The binder covered a stretch of β-sheet and an adjoining loop on its target, a PaaI family thioesterase from Alphaproteobacteria. On this surface, leucine, valine and alanine side chains lay among small polar residues and several arginines.

The target had the sequence: METRHGLPKGDPGFRRDDGGLTERSRHPLIRHAPDPDHPGWWTWDLPDERRYNATIGKLLVRGEGEGRARCRMFPDERQANLGDVVHGGAILTFVDMAMFAGGYAAGAAIGPAVTLDLSAHFLSAARLGAPLDCAVEVLRESRNLAVMRGLVEQEGETVAAWSGTLRKLSRR

The starting design was a minibinder of 64 residues: GKKFDLDEMAKGKSDKELIMAIFDYLDEMFDDDNVDDPEGQENIAAALSAGSKLIIKAELKEKQ

Modelled complex:
């Protein structure tokens, strides 16, 4: 019934076994639970559709070890541009969310943070009706910054290449 | 703050070393609250632009 403030009860799949799991900065509105339809994946989405993050729909995340993670979304018409492929802005929103979800899943101690920089090169279109992935690698984690990069991928194609930097916010 | 000079910083460094040096510089700029200074803002923007370009270049090269 009761959960810890800021951290949902029953978060057993996102643990780092290195003894460094000291900060869990996931926003309490994020649904983060195992997804029975996708074994090995955890949700990182908003069931309440009143925030911009909800425009991405269902979003899954998993750690892949060694500072790496992967996020997955399921594009449909709500993310389509006028040419019936995934909108570039939706891809940027997806990458922005993936930096936070992927950083958490990769074991980074990001905490409260804001997006400082996000750069992307769009290299091919992504179609509706197939899963779309964002690979995340944490390149550097420092006192003020978490620096990340990756690829957005679909069905073996590179949809975008990106880099991003989160600015960690002061706790005191 | 300290002026960002990519050509000078790049001397004697691999691309990976340069990426890390850029983000060391940025870390220092945020340690000193240069975000409120117009010259600091210009230097931060230049460093972010240079760093992101090098990172994406490296990612695409490594995929091959």
């Amino acid at each position: 019934m009761e959960t810890r403030h800021g951290l949902p009860k029953g978060d057993p799949g996102f643990r780092r076994d290195d003894g460094g799991l000291t900060e869990r900065s996931r926003h309490p509105l994020i649904r983060h639970a195992p997804d029975p339809d996708h074994p090995g994946w955890w949700t990182w989405d908003l069931p309440d559709e009143r925030r911009y993050n909800a425009t991405i729909g269902k979003l899954l995340v998993r750690g892949e070890g060694e500072g790496r993670a992967r996020c997955r979304m399921f594009p449909d018409e709500r993310q389509a541009n006028l040419g019936d492929v995934v909108h570039g802005g939706a891809i940027l929103t997806f990458v922005d969310m993936a930096m936070f979800a992927g950083g958490y899943a990769a074991g980074a101690a990001i905490g409260p943070a804001v997006t400082l920089d996000l750069s992307a090169h769009f290299l091919s279109a992504a179609r509706l009706g197939a899963p779309l992935d964002c690979a995340v690698e944490v390149l550097r984690e420092s006192r003020n910054l978490a620096v990340m990069r990756g690829l957005v991928e679909q069905e073996g194609e590179t949809v975008a290449a990106w880099s991003g930097t989160l600015r960690k916010l002061s706790r005191r | 703050g300290k002026k960002f000079d990519l050509d000078e910083m790049a001397k004697g460094k691999s691309d990976k070393e340069l990426i890390m040096a850029i983000f060391d510089y940025l870390d220092e700029m945020f340690d000193d609250d240069n975000v409120d200074d117009p010259e600091g803002q210009e230097n931060i923007a230049a460093a972010l632009s240079a760093g992101s370009k090098l990172i994406i270049k490296a990612e695409l090269k490594e995929k091959q």

All structures and binding outcomes described here were computed, and none was measured by experiment.

Two binder helices formed most of the starting interface. Helix 2 lay along the target loop from Ser142 to Asn144 and its flanking strands, presenting Met20, Phe23 and Phe30 for packing and Asp24, Asp27 and Asp31 for polar contacts. Helix 3 crossed the sheet, with contacts running from binder Leu48 to Glu62. Each variant carried a mutation in the binder and was compared with the parent sequence, meaning the best design at that point.

The first variant, p.Asp32Glu, lengthened an acidic side chain in helix 2 that had no stable contact with the target. Predicted affinity was essentially unchanged, and the parent sequence was retained. The glutamate found no partner either, so the extra methylene group probably just moved the same charge a little within the solvent.

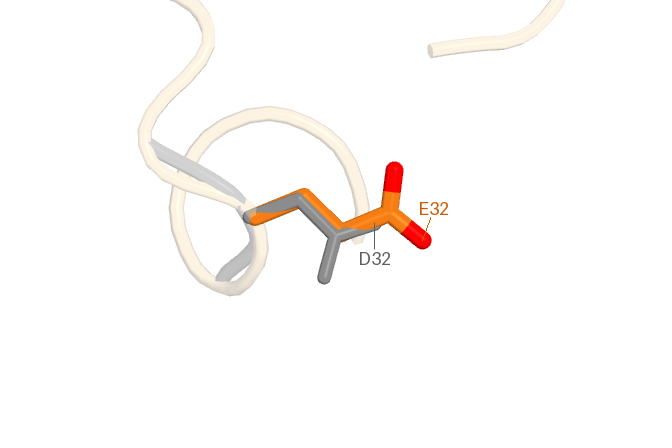
The binder mutation p.Asp32Glu, with the old side chain in gray and the new one in orange; target residues, blue in close-ups, were too distant to be drawn. Dashes in these pictures mark polar contacts in a single prediction; the description keeps to bonds found in a majority of the models.

In p.Ile55Thr, threonine replaced a helix 3 isoleucine that rested against target Leu139, Arg149 and Ser163. This variant was a poorer predicted binder and was set aside. Thr55 still reached target Arg149 and Ser163, but no longer Leu139. Nearby, binder Glu59 gave up its salt bridge with target Arg149, moved away from the like charge of target Glu137, and formed hydrogen bonds to the target backbone at Gly150 and Leu151. The smaller, more polar threonine most likely gave poorer hydrophobic cover to the target leucine.

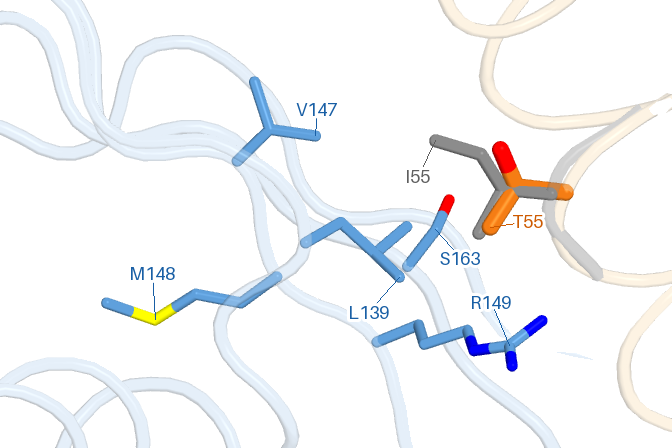
The site of p.Ile55Thr, with target Leu139, Val147, Met148, Arg149 and Ser163.

The mutation p.Ala58Thr altered a helix 3 alanine that only grazed target Arg149. Predicted affinity rose, and the variant became the parent sequence. Thr58 formed a hydrogen bond to that arginine, which the methyl group of alanine could not have done. Binder Glu59 again exchanged its salt bridge and its proximity to target Glu137 for backbone hydrogen bonds to target Gly150 and Leu151. Because the same rearrangement had accompanied the unfavorable p.Ile55Thr, the new bond from Thr58 was the more plausible source of the gain.

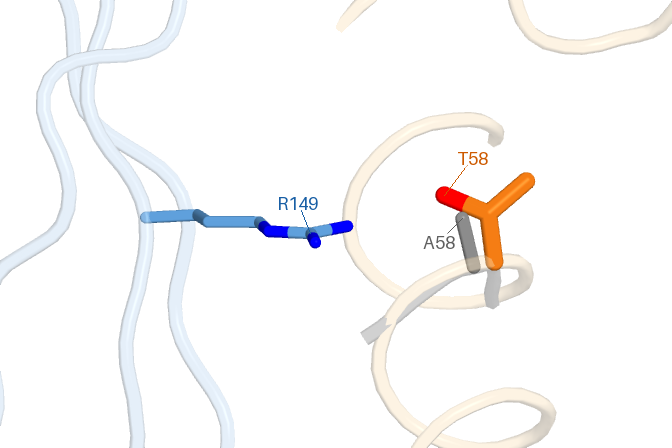
The binder mutation p.Ala58Thr beside target Arg149.

With p.Ala46Lys, a long, positively charged side chain was introduced at a helix 3 position where alanine made no persistent target contact. The predicted effect was neutral, and the mutation was not kept. Lys46 also stayed clear of the target, presumably too far from its arginines for the added charge to matter.

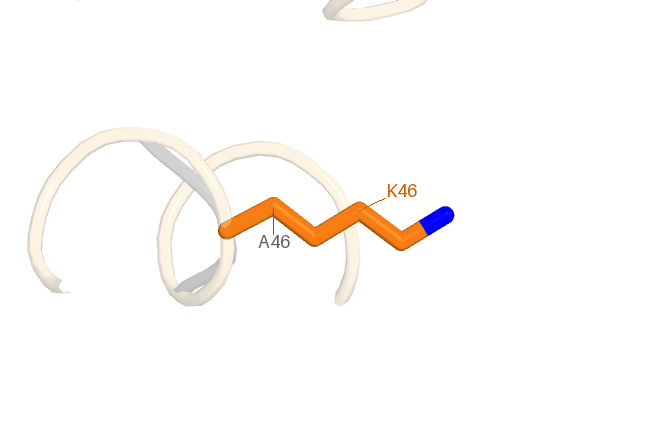
The site of p.Ala46Lys, with no target residue near enough to be shown.

The variant p.Gly51Gln added a side chain in helix 3, where glycine had lacked any lasting contact with the target. It was a better predicted binder and became the parent sequence, which now held both Gln51 and Thr58. The glutamine itself only brushed target Val147 and Thr165. On the neighboring helix, however, binder Phe23 extended its packing to target Glu141, Ser142 and Leu145. Binder Asp27 lost a hydrogen bond to the backbone of target Asn144, and binder Ile56 lost contact with target Ser163. The benefit may therefore have been indirect, arising from better seating of Phe23 or from the greater helix propensity of glutamine relative to glycine.

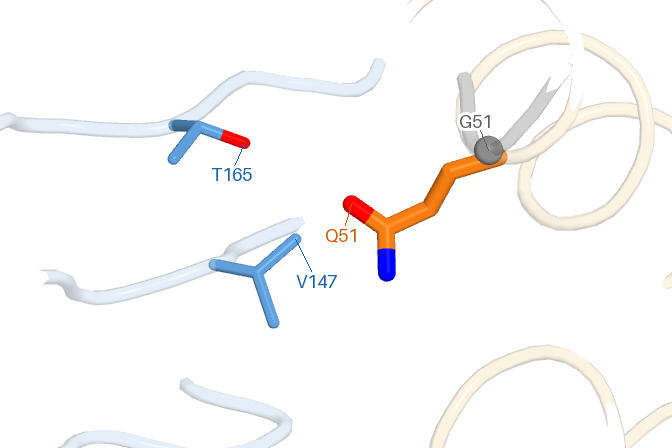
The binder mutation p.Gly51Gln, with target Val147 and Thr165.

In the binder loop after helix 2, p.Asn34Gly removed the side chain of an asparagine that did not consistently touch the target. Predicted affinity held about level, and the parent sequence stood. Gly34 was likewise out of contact, and any extra backbone freedom appeared to have little bearing on the interface.

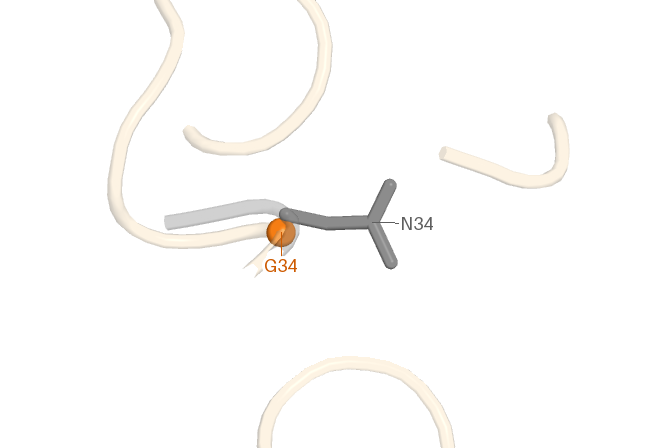
The loop mutation p.Asn34Gly, with no target residue within drawing range.

The mutation p.Asp32Glu was then tested in the parent sequence containing Gln51 and Thr58, where Asp32 still had no regular target partner. Once more the predicted effect was negligible, and aspartate was retained. Glu32 made no stable contact, suggesting that the changes in helix 3 had not drawn this position into the interface.

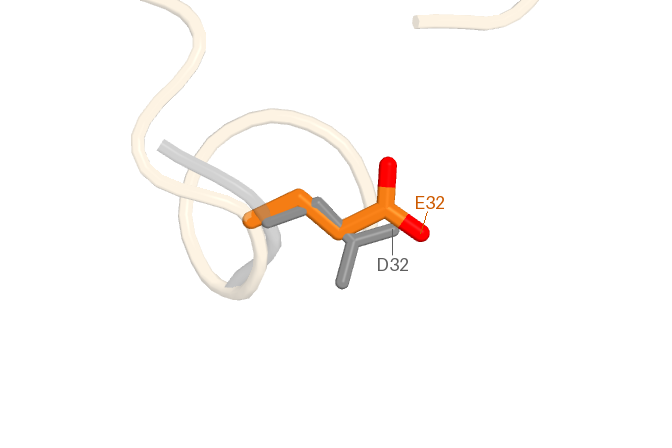
The mutation p.Asp32Glu in the updated parent sequence, with no target residue close enough to appear.

The variant p.Ser14Thr added a methyl group to a binder loop serine that had no sustained contact with the target. It was neither a better nor a poorer predicted binder and was not carried forward. Thr14 did not engage the target, and the loop seemed to accommodate either hydroxyl-bearing residue.

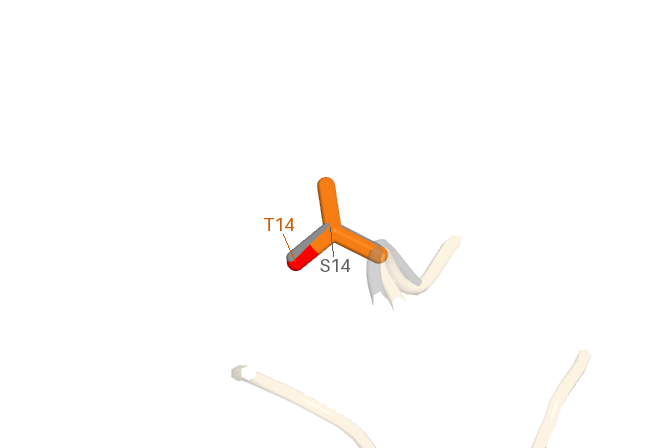
The loop mutation p.Ser14Thr, too far from the target for any of its residues to be drawn.

At another binder loop position, p.Asp37Glu replaced an aspartate that lacked a steady target contact. The mutation was expected to leave affinity much as it was, so the parent sequence was kept. Glu37 preserved the charge and gained no interaction with the target, which probably accounted for the result.

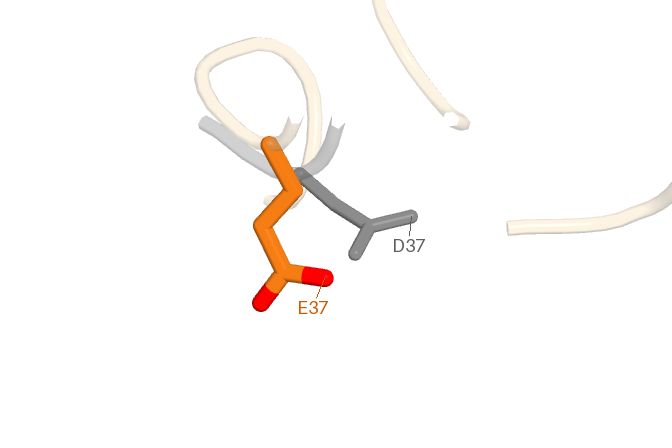
The site of p.Asp37Glu, with no target residue nearby to display.

The mutation p.Phe23Lys exchanged an aromatic ring in helix 2 for a flexible, charged chain. The phenylalanine had nestled against target Arg140, Glu141, Ser142, Leu145, Ala146 and Val147. Predicted affinity fell sharply, and the variant was discarded. It could not be placed reliably on the target, so no contacts could be assigned to Lys23. A reasonable inference was that lysine removed the broad nonpolar surface covering target Leu145 and Val147 while bringing a positive charge close to target Arg140.

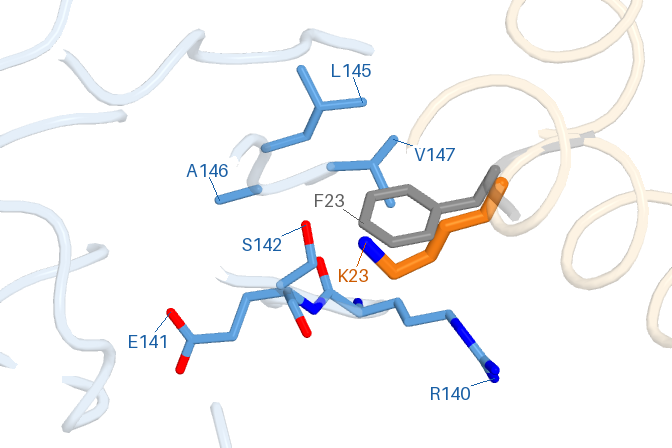
The p.Phe23Lys variant superimposed on the pose of the parent sequence, with target Arg140, Glu141, Ser142, Leu145, Ala146 and Val147.

Next, p.Ala46Lys was revisited with Gln51 present, the alanine still having no persistent contact with the target. Predicted affinity again showed no appreciable change, and the parent sequence remained in place. As before, the lysine found no target partner, consistent with a position outside the binding face of helix 3.

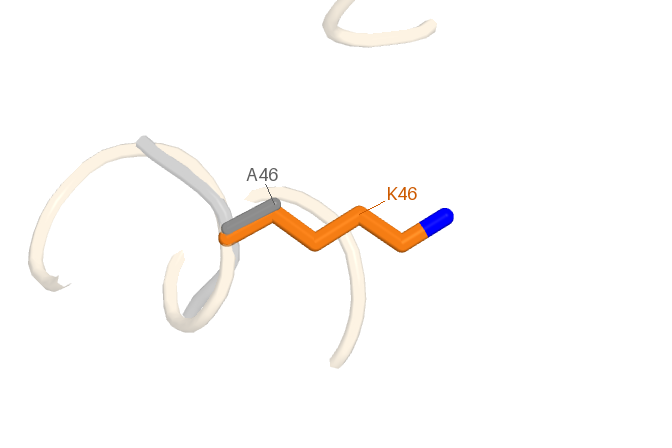
The mutation p.Ala46Lys in the Gln51 background, with no target residue close enough to be included.

In p.Asp27Phe, an aromatic residue replaced a helix 2 aspartate that hydrogen-bonded to target Ser142 and Asn144, and whose backbone also bonded to that asparagine. The predicted effect was strongly negative, and the mutation was rejected. Phe27 lay against target Arg140, Ser142 and Leu145 but made none of those hydrogen bonds. In addition, binder Phe23 lost its contacts with target Ser142 and Leu145, and binder Met20 parted from target Leu139. The new ring thus appeared both to remove a polar anchor on the target loop and to compete with Phe23 for the same surface.

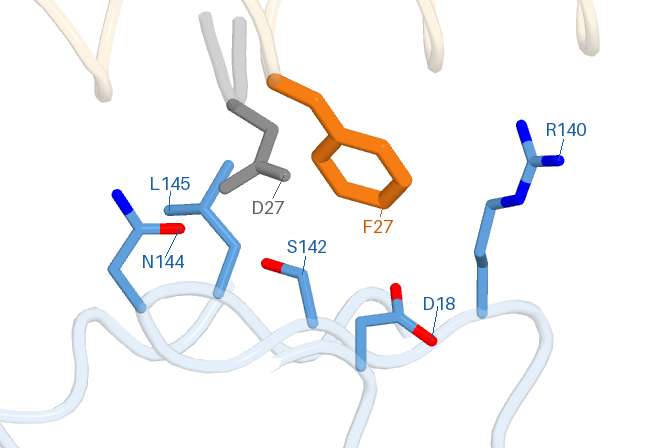
The binder mutation p.Asp27Phe, with target Asp18, Arg140, Ser142, Asn144 and Leu145.

The variant p.Phe23Leu placed an aliphatic side chain where phenylalanine had contacted target residues Arg140 to Ser142 and Leu145 to Val147. It was a much poorer predicted binder and was not retained. Leu23 reached only target Arg140 and Val147, and binder Met20 lost its contact with target Leu139. Binder Asp27 gained a salt bridge with target Arg143 and a hydrogen bond to the backbone of target Asn144, but these evidently did not compensate. Taken with the lysine variant, this suggested that hydrophobicity alone was insufficient, and that the site called for the size and flat shape of the ring.

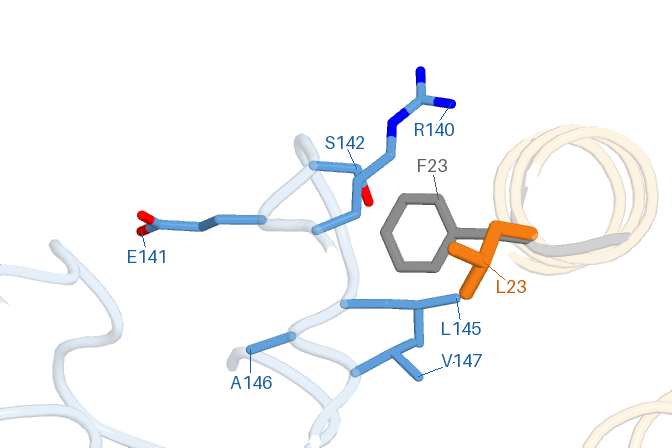
The site of p.Phe23Leu, with target Arg140, Glu141, Ser142, Leu145, Ala146 and Val147.

With p.Gln51Phe, a ring took the place of the helix 3 glutamine that lightly touched target Val147 and Thr165. The mutation was expected to reduce affinity, and glutamine was kept. Phe51 packed against target Val147. Meanwhile, binder Glu59 lost its hydrogen bonds to the backbone of target Gly150 and Leu151, returning to its salt bridge with target Arg149 and to the vicinity of the negatively charged target Glu137. Since glutamine had outperformed both glycine and phenylalanine, the position may have suited a flexible polar side chain, whereas a rigid, bulky one perhaps shifted the seating of the helix.

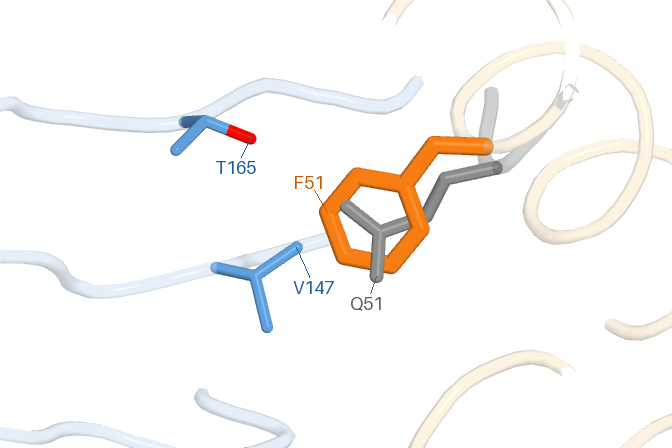
The binder mutation p.Gln51Phe next to target Val147 and Thr165.

The mutation p.Glu59Phe replaced the helix 3 glutamate that lay along target Arg149, Gly150 and Leu151 and hydrogen-bonded to the backbone of the latter two. Predicted affinity fell, leaving the parent sequence unchanged. Phe59 packed against the same residues without forming the hydrogen bonds. The likely cost was that polar backbone groups on the target strand lost a partner, a role that a phenyl ring could not fill.

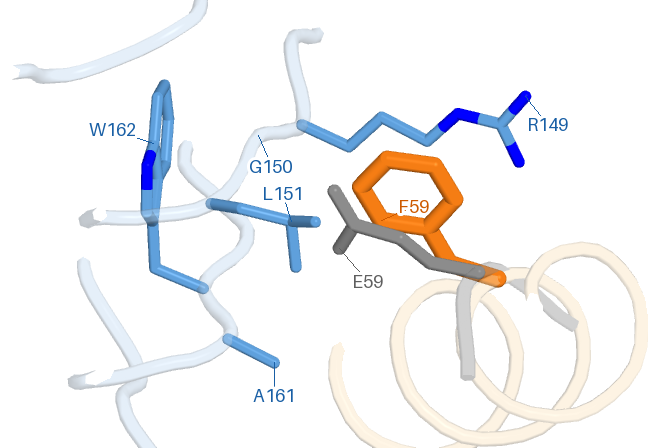
The site of p.Glu59Phe, with target Arg149, Gly150, Leu151, Ala161 and Trp162.

In p.Leu48Phe, a larger hydrophobic residue was substituted for a helix 3 leucine that sat against target Leu116 and Asp117. The variant was a comparable predicted binder, and leucine was retained. Phe48 kept both contacts and added target Thr165, while binder Phe30 lost its contact with target Asn144. The gain and loss may have offset each other, and the site appeared to have room for either side chain.

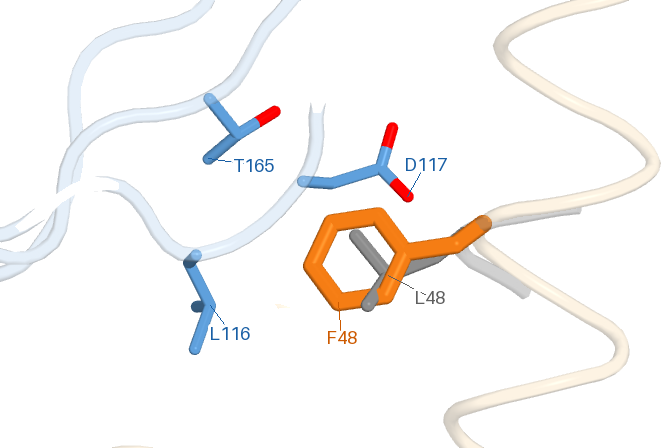
The binder mutation p.Leu48Phe, with target Leu116, Asp117 and Thr165.

The best design overall was p.Gly51Gln/p.Ala58Thr. It was a better predicted binder than the starting design, and its interface was modelled with confidence.

Its sequence was: GKKFDLDEMAKGKSDKELIMAIFDYLDEMFDDDNVDDPEGQENIAAALSAQSKLIIKTELKEKQ

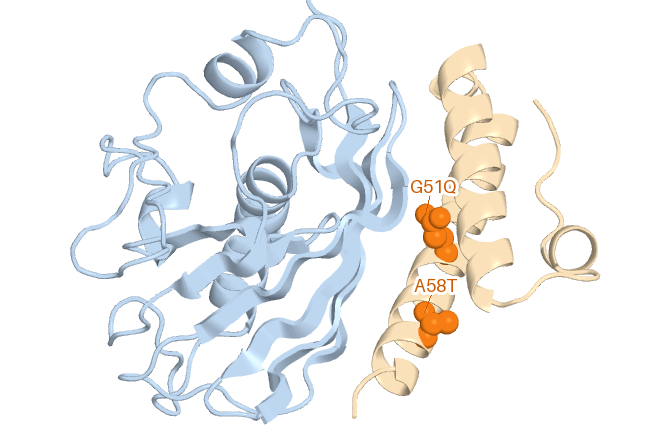
The whole final complex, with the target in pale blue, the binder in pale orange, and the side chains introduced by p.Gly51Gln/p.Ala58Thr as orange spheres.

Against this target, the predictions favored an aromatic anchor and a polar anchor side by side on helix 2: phenylalanine at binder position 23, spanning the surface around target Arg140, Leu145 and Val147, and aspartate at position 27, bonding to target Ser142 and Asn144. Replacing either caused the largest predicted losses. Around them, binder Met20 and Phe30 supplied packing, and binder Asp24 and Asp31 paired with target Arg140 and Arg143, respectively, although these positions were not varied.

On helix 3, the predictions favored hydrophobic isoleucine at position 55 to reach target Leu139, threonine at 58 to hydrogen-bond with target Arg149, glutamate at 59 to engage the target backbone at Gly150 and Leu151, and glutamine at 51. Position 48 accepted leucine or phenylalanine, and the mutations tried away from the interface, at binder positions 14, 32, 34, 37 and 46, made little predicted difference. The changes to avoid, according to the predictions, were replacing the ring at 23 with an aliphatic or charged chain, making position 55 smaller and polar, and trading the polar residues at 27, 51 or 59 for aromatic bulk.